# Fitting a nanobody to the helices of a bAvd protein

One leucine stands out on a helical face of the target, a diversity-generating retroelement protein of the bAvd family from a Chitinophagaceae bacterium. It offers a greasy side chain in a site otherwise rich in glutamates, aspartates, lysines and arginines.

Target sequence: MRNFRNLEVWTESIELAKTVYQVTKHLPGEEKYGLVAQMRRVAISIPANIAEGSSRRTSVDFARFLEIALGSSFELETYLELVSSFDKSESNDFSLLMDQLHLIQKRVNALRESILKPK

The binder was a nanobody of 117 residues, starting from this sequence: EVQLVESGGGLVQPGGSLRLSCVGSGRGARFLYMGWYRQAPGQEPEFLARITSFGFTNYADSVKGRFTISRDLAKSTVYLQMDYLKPEDTAVYYCNALVRATLEDAWGQGTQVTVSS

The two are predicted to dock like this:
Amino acid sequence: MRNFRNLEVWTESIELAKTVYQVTKHLPGEEKYGLVAQMRRVAISIPANIAEGSSRRTSVDFARFLEIALGSSFELETYLELVSSFDKSESNDFSLLMDQLHLIQKRVNALRESILKPK
Amino acid sequence: EVQLVESGGGLVQPGGSLRLSCVGSGRGARFLYMGWYRQAPGQEPEFLARITSFGFTNYADSVKGRFTISRDLAKSTVYLQMDYLKPEDTAVYYCNALVRATLEDAWGQGTQVTVSS
Repeated sequence: MRNFRNLEVWTESIELAKTVYQVTKHLPGEEKYGLVAQMRRVAISIPANIAEGSSRRTSVDFARFLEIALGSSFELETYLELVSSFDKSESNDFSLLMDQLHLIQKRVNALRESILKPK
Repeated sequence: EVQLVESGGGLVQPGGSLRLSCVGSGRGARFLYMGWYRQAPGQEPEFLARITSFGFTNYADSVKGRFTISRDLAKSTVYLQMDYLKPEDTAVYYCNALVRATLEDAWGQGTQVTVSS
């Protein structure tokens, strides 16, 4: 039986979402309206889909939700590329967030591959 | 090559306190997070606490409210303050960090903590 709270990648994706909220607090007001909201939405979607997938009965269903989480992570990466091109004053924070995001992508994909392996 | 070195372990009475330190050193000693695990004889390693480079913390339920993780960014150092220690906390305590450049875990050699009358 899977408990999503025991999945390190879920915990790490919660930490990623908190980082996105922290980093986006400091963006200029004219950027907050569209891009900040989108970044926060997809950041939350990553751990939410990991948790939902862990409740599914089959590994194939779990893998489908992990694929959705990966998609949200690629969407977040796209938004981060845009915001970092607009606001150079936070470049170290954006670089750290990008590396954290790549860790999440690596670990979600590794989990997906692991659960799909034949026994 | 990245090195993690723990210190601050020792013998303490039940109800007492200890503060563990872990210093990261070497070329590329920048981390996405640092944290602590422990392992008692004959048991699997247990996650205790993690702190990210942005200061966000996560704790295992078994130590919530008793253990506090903190860091000194300037020194690449993480601390574990352990209060209200119990005999069940007796273990080897390991520092762990996720190396930023490689996205790989690094581990210290461990420090013994013994809680006994």

All the structures and binding effects described here came from computation, and none was measured in a laboratory. Residues are numbered sequentially along each chain, without an antibody numbering scheme. Each step made one or more changes to the template, meaning the best design so far, and was compared with it. The target's leucine is L103, and the binder happens to have an L103 too.

## 1. N58F+D105E

The predicted grip of the N58F+D105E variant on the target loosened sharply. In the template, N58 in CDR2 rested against target T11, and D105 in CDR3 formed a salt bridge with target R107. The variant could not be placed reliably. Either the bulky ring or the longer acid may have been responsible, since they arrived together.

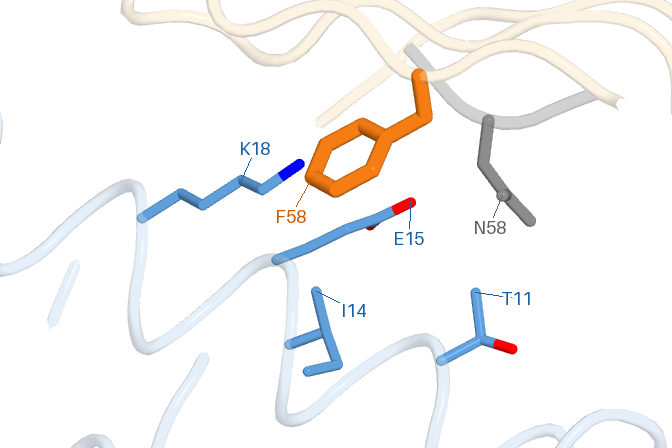
N58F beside target T11, I14, E15 and K18, with the old side chain in gray, the new one in orange and target residues in blue. The close-ups each come from a single predicted structure, whose polar contacts are dashed; the text counts only contacts that most of the models share.

## 2. F54M

Set against the template, F54M was predicted to be far worse. F54 in CDR2 had nestled among target T19, V23, D93 and L96, a largely nonpolar patch, and with methionine no convincing complex emerged. Methionine is hydrophobic but flexible, so the patch may need the broad, rigid surface of a ring.

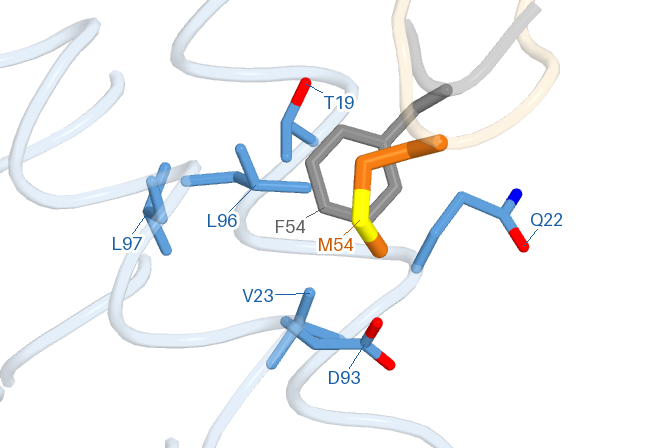
F54M among target T19, Q22, V23, D93, L96 and L97.

## 3. D105R

In modelled binding, the D105R variant was severely impaired. The change replaced the acidic partner of target R107 with another positive charge, and the binder's position became uncertain. A lost salt bridge and added repulsion are the likely causes.

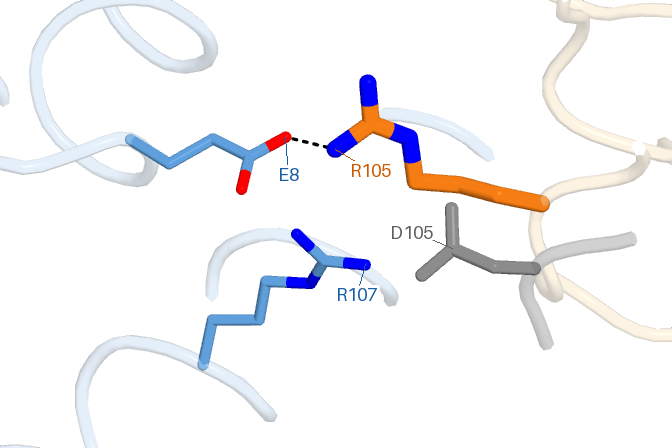
D105R near target E8 and R107.

## 4. F54L

Once F54L was made, the computed interaction was badly undermined. The ring's packing around target V23 and L96 gave way to no dependable arrangement. Leucine is greasy, but smaller than phenylalanine and not flat, which again suggested that hydrophobicity alone was insufficient.

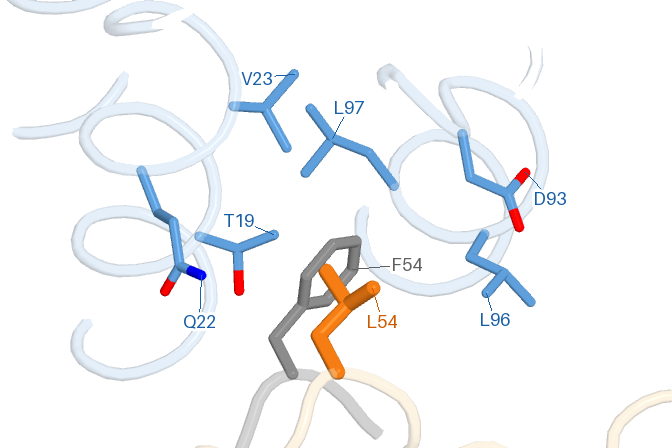
F54L with target T19, V23, D93 and L96.

## 5. L98K

The L98K variant's expected affinity was far lower than the template's. L98 in CDR3 had leaned on target L103, whereas the lysine variant found no clear binding mode. Putting a charge against a leucine probably cost the lysine its surrounding water and gave little back.

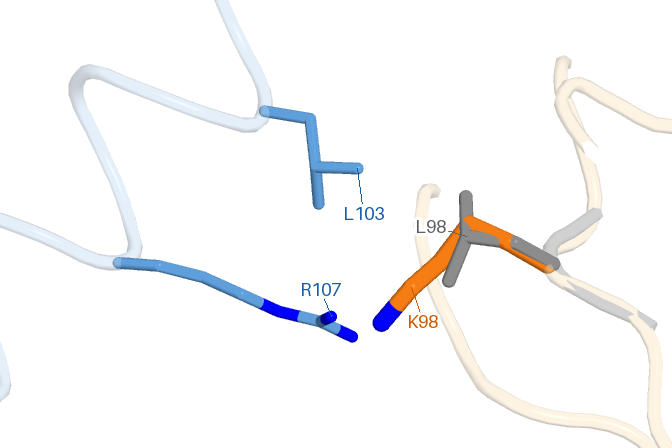
L98K overlaid on the template's pose, near target L103 and R107.

## 6. F54N+D105S

With F54N+D105S, the modelled hold on the target slackened greatly. Small polar residues replaced both the CDR2 ring on the nonpolar patch and the CDR3 acid paired with target R107. No trustworthy placement resulted, and the cost of each change could not be separated.

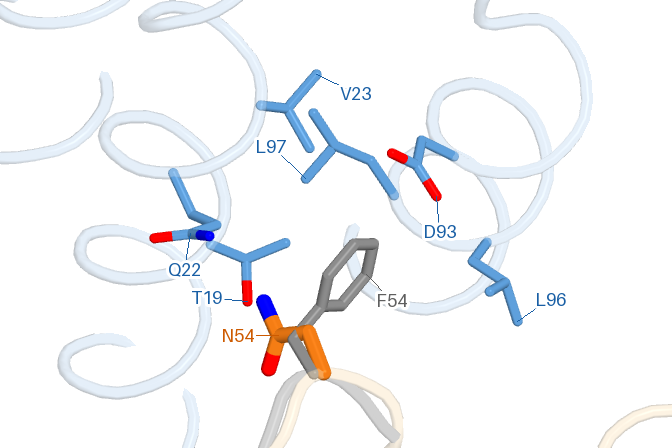
F54N overlaid on the template's pose, among target T19, V23, D93 and L96.

## 7. L103G

L103G came out far worse than the template in the prediction. The binder's L103, in CDR3, had packed against target H102 and L103 while its backbone hydrogen-bonded to target K106. The variant's docking was unresolved. Glycine removes the packing surface and makes a loop more flexible, which may also have unsettled the backbone bond.

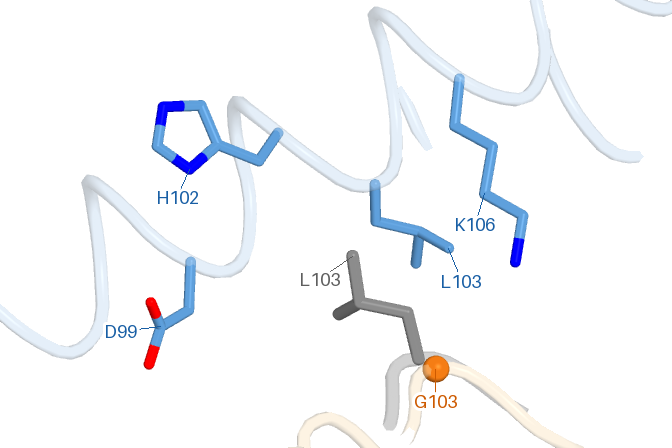
Binder L103G overlaid on the template's pose, with target D99, H102, L103 and K106.

## 8. N58R

As for predicted binding, the N58R variant was improved. Arginine kept the contact that asparagine had made with target T11 and added salt bridges to target E8 and E15. Nearby, binder R50 gained a salt bridge to target E12. A long, positive side chain plausibly suited this row of glutamates along one helix. N58R was carried forward, and the variant replaced the starting design as the template.

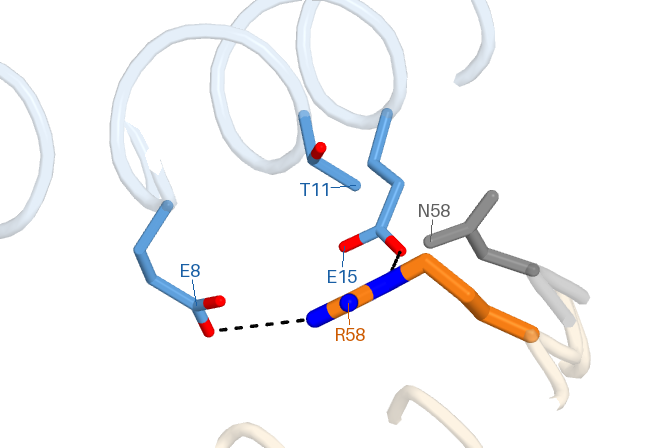
N58R alongside target E8, T11 and E15.

## 9. R58F

After R58F, the modelled interaction was much weaker. Phenylalanine lay against target E15 and K18, giving up arginine's contact with T11 and its salt bridges to E8 and E15. Binder R50 switched from target E12 to E15, and Y33 in CDR1 traded a hydrogen bond to target R107 for one to E12. The ring found somewhere to sit, but its packing apparently could not replace charge pairing on this acidic stretch.

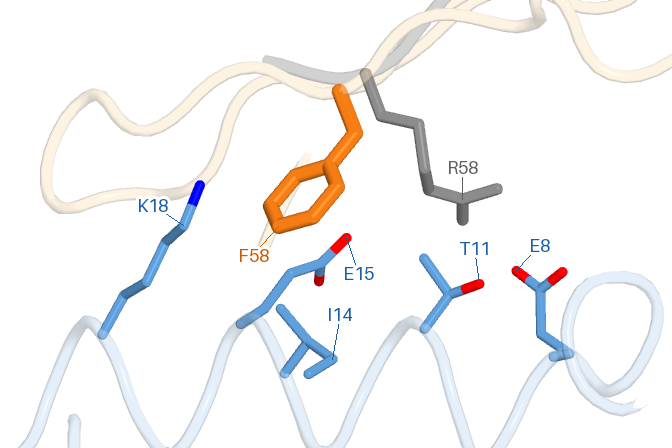
R58F with target E8, T11, I14, E15 and K18.

## 10. T102W+L103E

The computed affinity of T102W+L103E fell far below the template's. In CDR3, T102 had only grazed target K106, and the new tryptophan settled against target H102. The glutamate, however, merely brushed K106, losing leucine's backbone bond to it and the packing against target H102 and L103.

Elsewhere, binder R58 let go of target T11 and E15, and binder R100 lost its hydrogen bond to target S95. Binder R30, Y33 and R50 gained contacts with target S95, L103 and E15, respectively. Losing the leucine would fit step 7 as an explanation, though the tryptophan may have contributed.

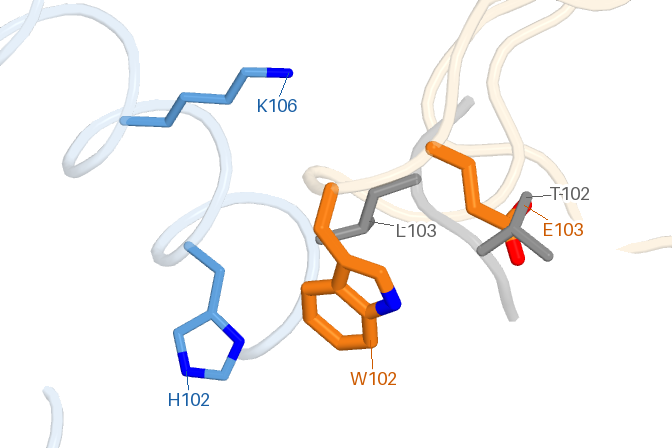
T102W+L103E near target H102 and K106, with the template laid onto the new pose.

## 11. F54P

The F54P variant's grip was predicted to loosen drastically. The ring's contacts with target T19, V23, D93 and L96 were gone, and no reliable complex took shape. Proline has little reach and constrains the backbone, so it may have both vacated the patch and distorted CDR2.

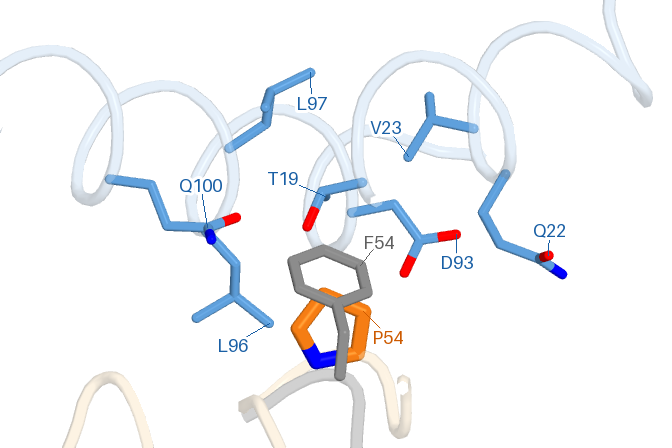
F54P among target T19, V23, D93, L96 and Q100.

## 12. F54H

Compared with the template, F54H was computed to be much worse. Histidine kept a flat ring where phenylalanine had met target V23 and L96, yet the binder could not be positioned with confidence. Its ring is smaller and more polar, suggesting that an aromatic shape alone was also insufficient.

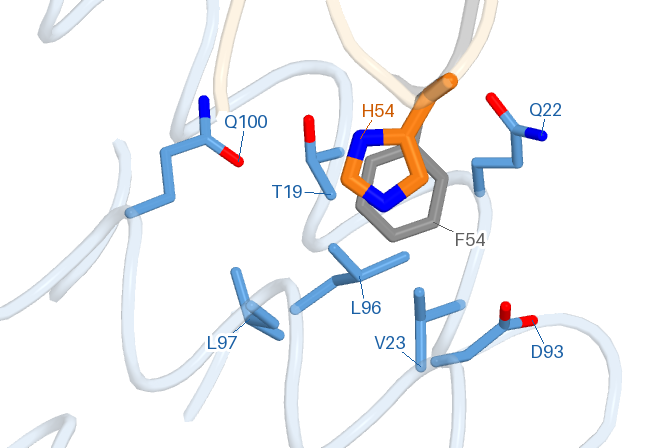
F54H overlaid on the template's pose, with target T19, V23, D93 and L96.

## 13. R30S+L98V

Binding, as modelled, improved with R30S+L98V. Position 30 in CDR1 made no lasting contact with the target as either arginine or serine. V98 in CDR3 packed against target L103, just as leucine had.

The differences lay elsewhere. Binder Y33 lost its hydrogen bond to target R107 and gained packing against target E12 and L103. Binder R50 gained a hydrogen bond to target T11 and lost its salt bridge to E12, while binder R58 lost its bridge to target E15. The smaller valine may have made room for Y33, but these exchanges do not clearly explain the gain, and neither change was tested alone. Both joined N58R in the template.

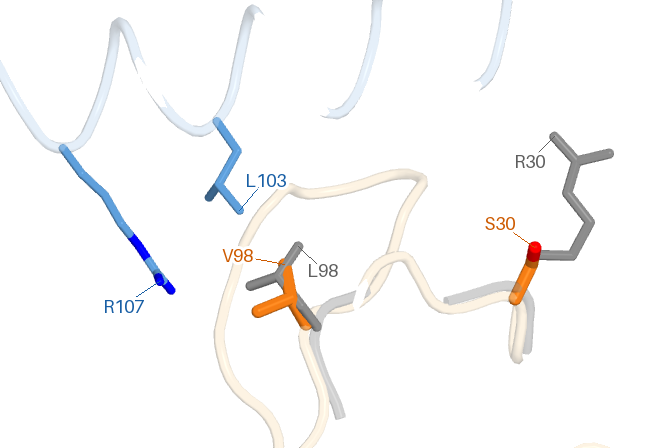
The R30S+L98V variant, with target L103 and R107.

## 14. R50G+T52Y

Once R50G+T52Y was introduced, the predicted interaction suffered heavily. In CDR2, R50 had hydrogen-bonded to target T11 and paired with target E15, which binder T52 also touched. The variant had no well-defined placement. Glycine removed a positive charge facing the acidic helix, and tyrosine may have crowded the same spot, so either could account for the loss.

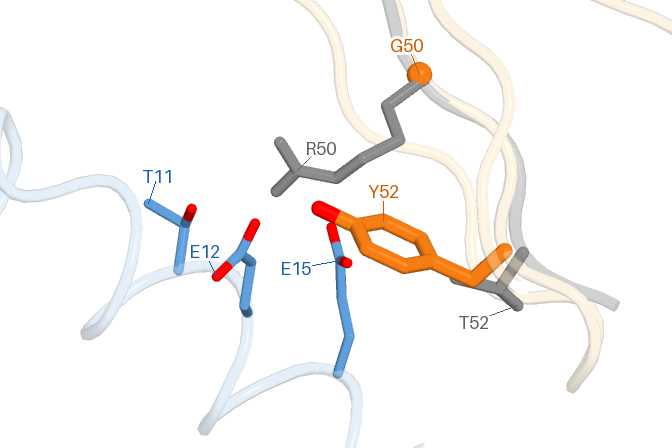
R50G+T52Y overlaid on the template's pose, beside target T11, E12 and E15.

## 15. F54S

The expected affinity of F54S was much lower than the template's. Where phenylalanine had pressed against target T19, V23, D93 and L96, serine only skimmed T19, Q22 and L96. Binder R50 also exchanged its hydrogen bond to target T11 for a salt bridge to E12. The small polar side chain probably left most of the patch uncovered.

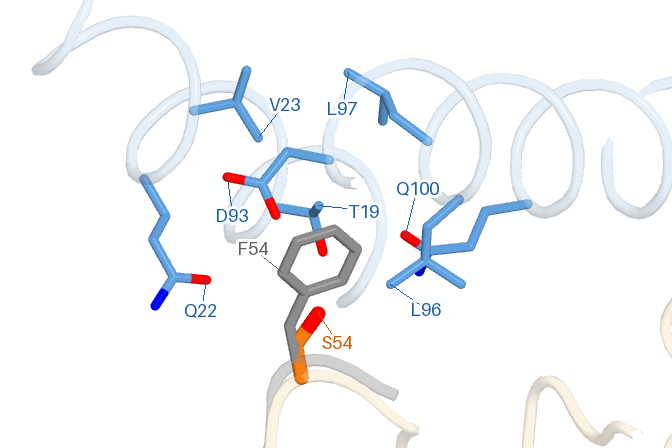
F54S near target T19, Q22, V23, D93 and L96.

## 16. L32R

With L32R, the computed hold on the target weakened steeply. L32 in CDR1 had rested on target D99 and L103. Arginine might in principle pair with that aspartate, but no credible docking emerged. The position seems to have depended on compact, nonpolar packing against the target's leucine.

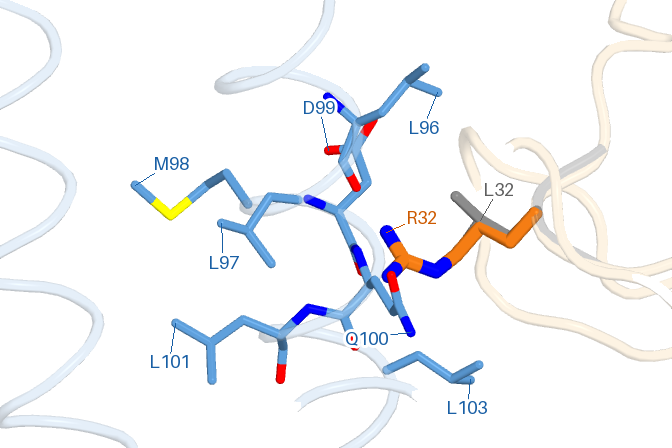
L32R overlaid on the template's pose, with target L96, D99, Q100 and L103.

## What this target wants from a binder

The best design was the template from step 13, carrying R30S+N58R+L98V. It was predicted to bind far better than the starting nanobody, with moderate confidence in the modelled interface.

Final sequence: EVQLVESGGGLVQPGGSLRLSCVGSGRGASFLYMGWYRQAPGQEPEFLARITSFGFTRYADSVKGRFTISRDLAKSTVYLQMDYLKPEDTAVYYCNAVVRATLEDAWGQGTQVTVSS

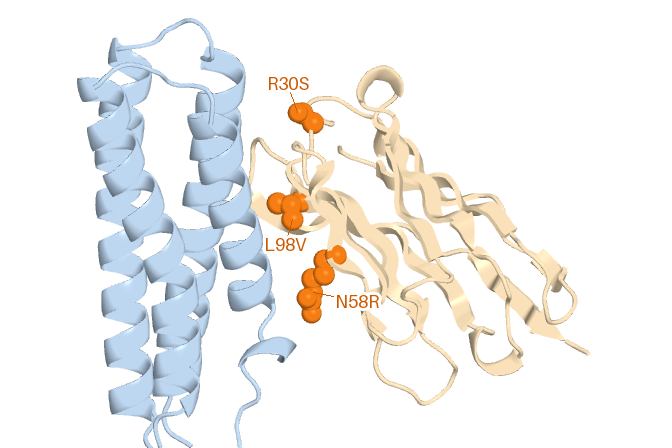
The final complex, with the target in pale blue, the binder in pale orange and the side chains of R30S, N58R and L98V as orange spheres.

The predictions favor phenylalanine at binder position 54, covering target T19, V23, D93 and L96. Methionine, leucine, proline, histidine and serine each fared far worse, which points to a side chain that is large, flat and nonpolar all at once.

Around target L103, they favor a hydrophobic cluster of binder L32, Y33, V98 and L103. Valine served at position 98 alongside R30S, but a positive charge at 32 or 98, or glycine at 103, is best avoided.

Across the charged parts of the site, they favor opposite charges. Binder R50 and R58 faced the acidic helix, although in the final model only R50 held a salt bridge, to target E15, while R58 lay against T11. In CDR3, R100, E104 and D105 paired with target D99, K106 and R107, respectively, though R100 and E104 were never varied. The predictions favor keeping arginine over phenylalanine at binder position 58, and keeping aspartate at 105, where reversing the charge was costly.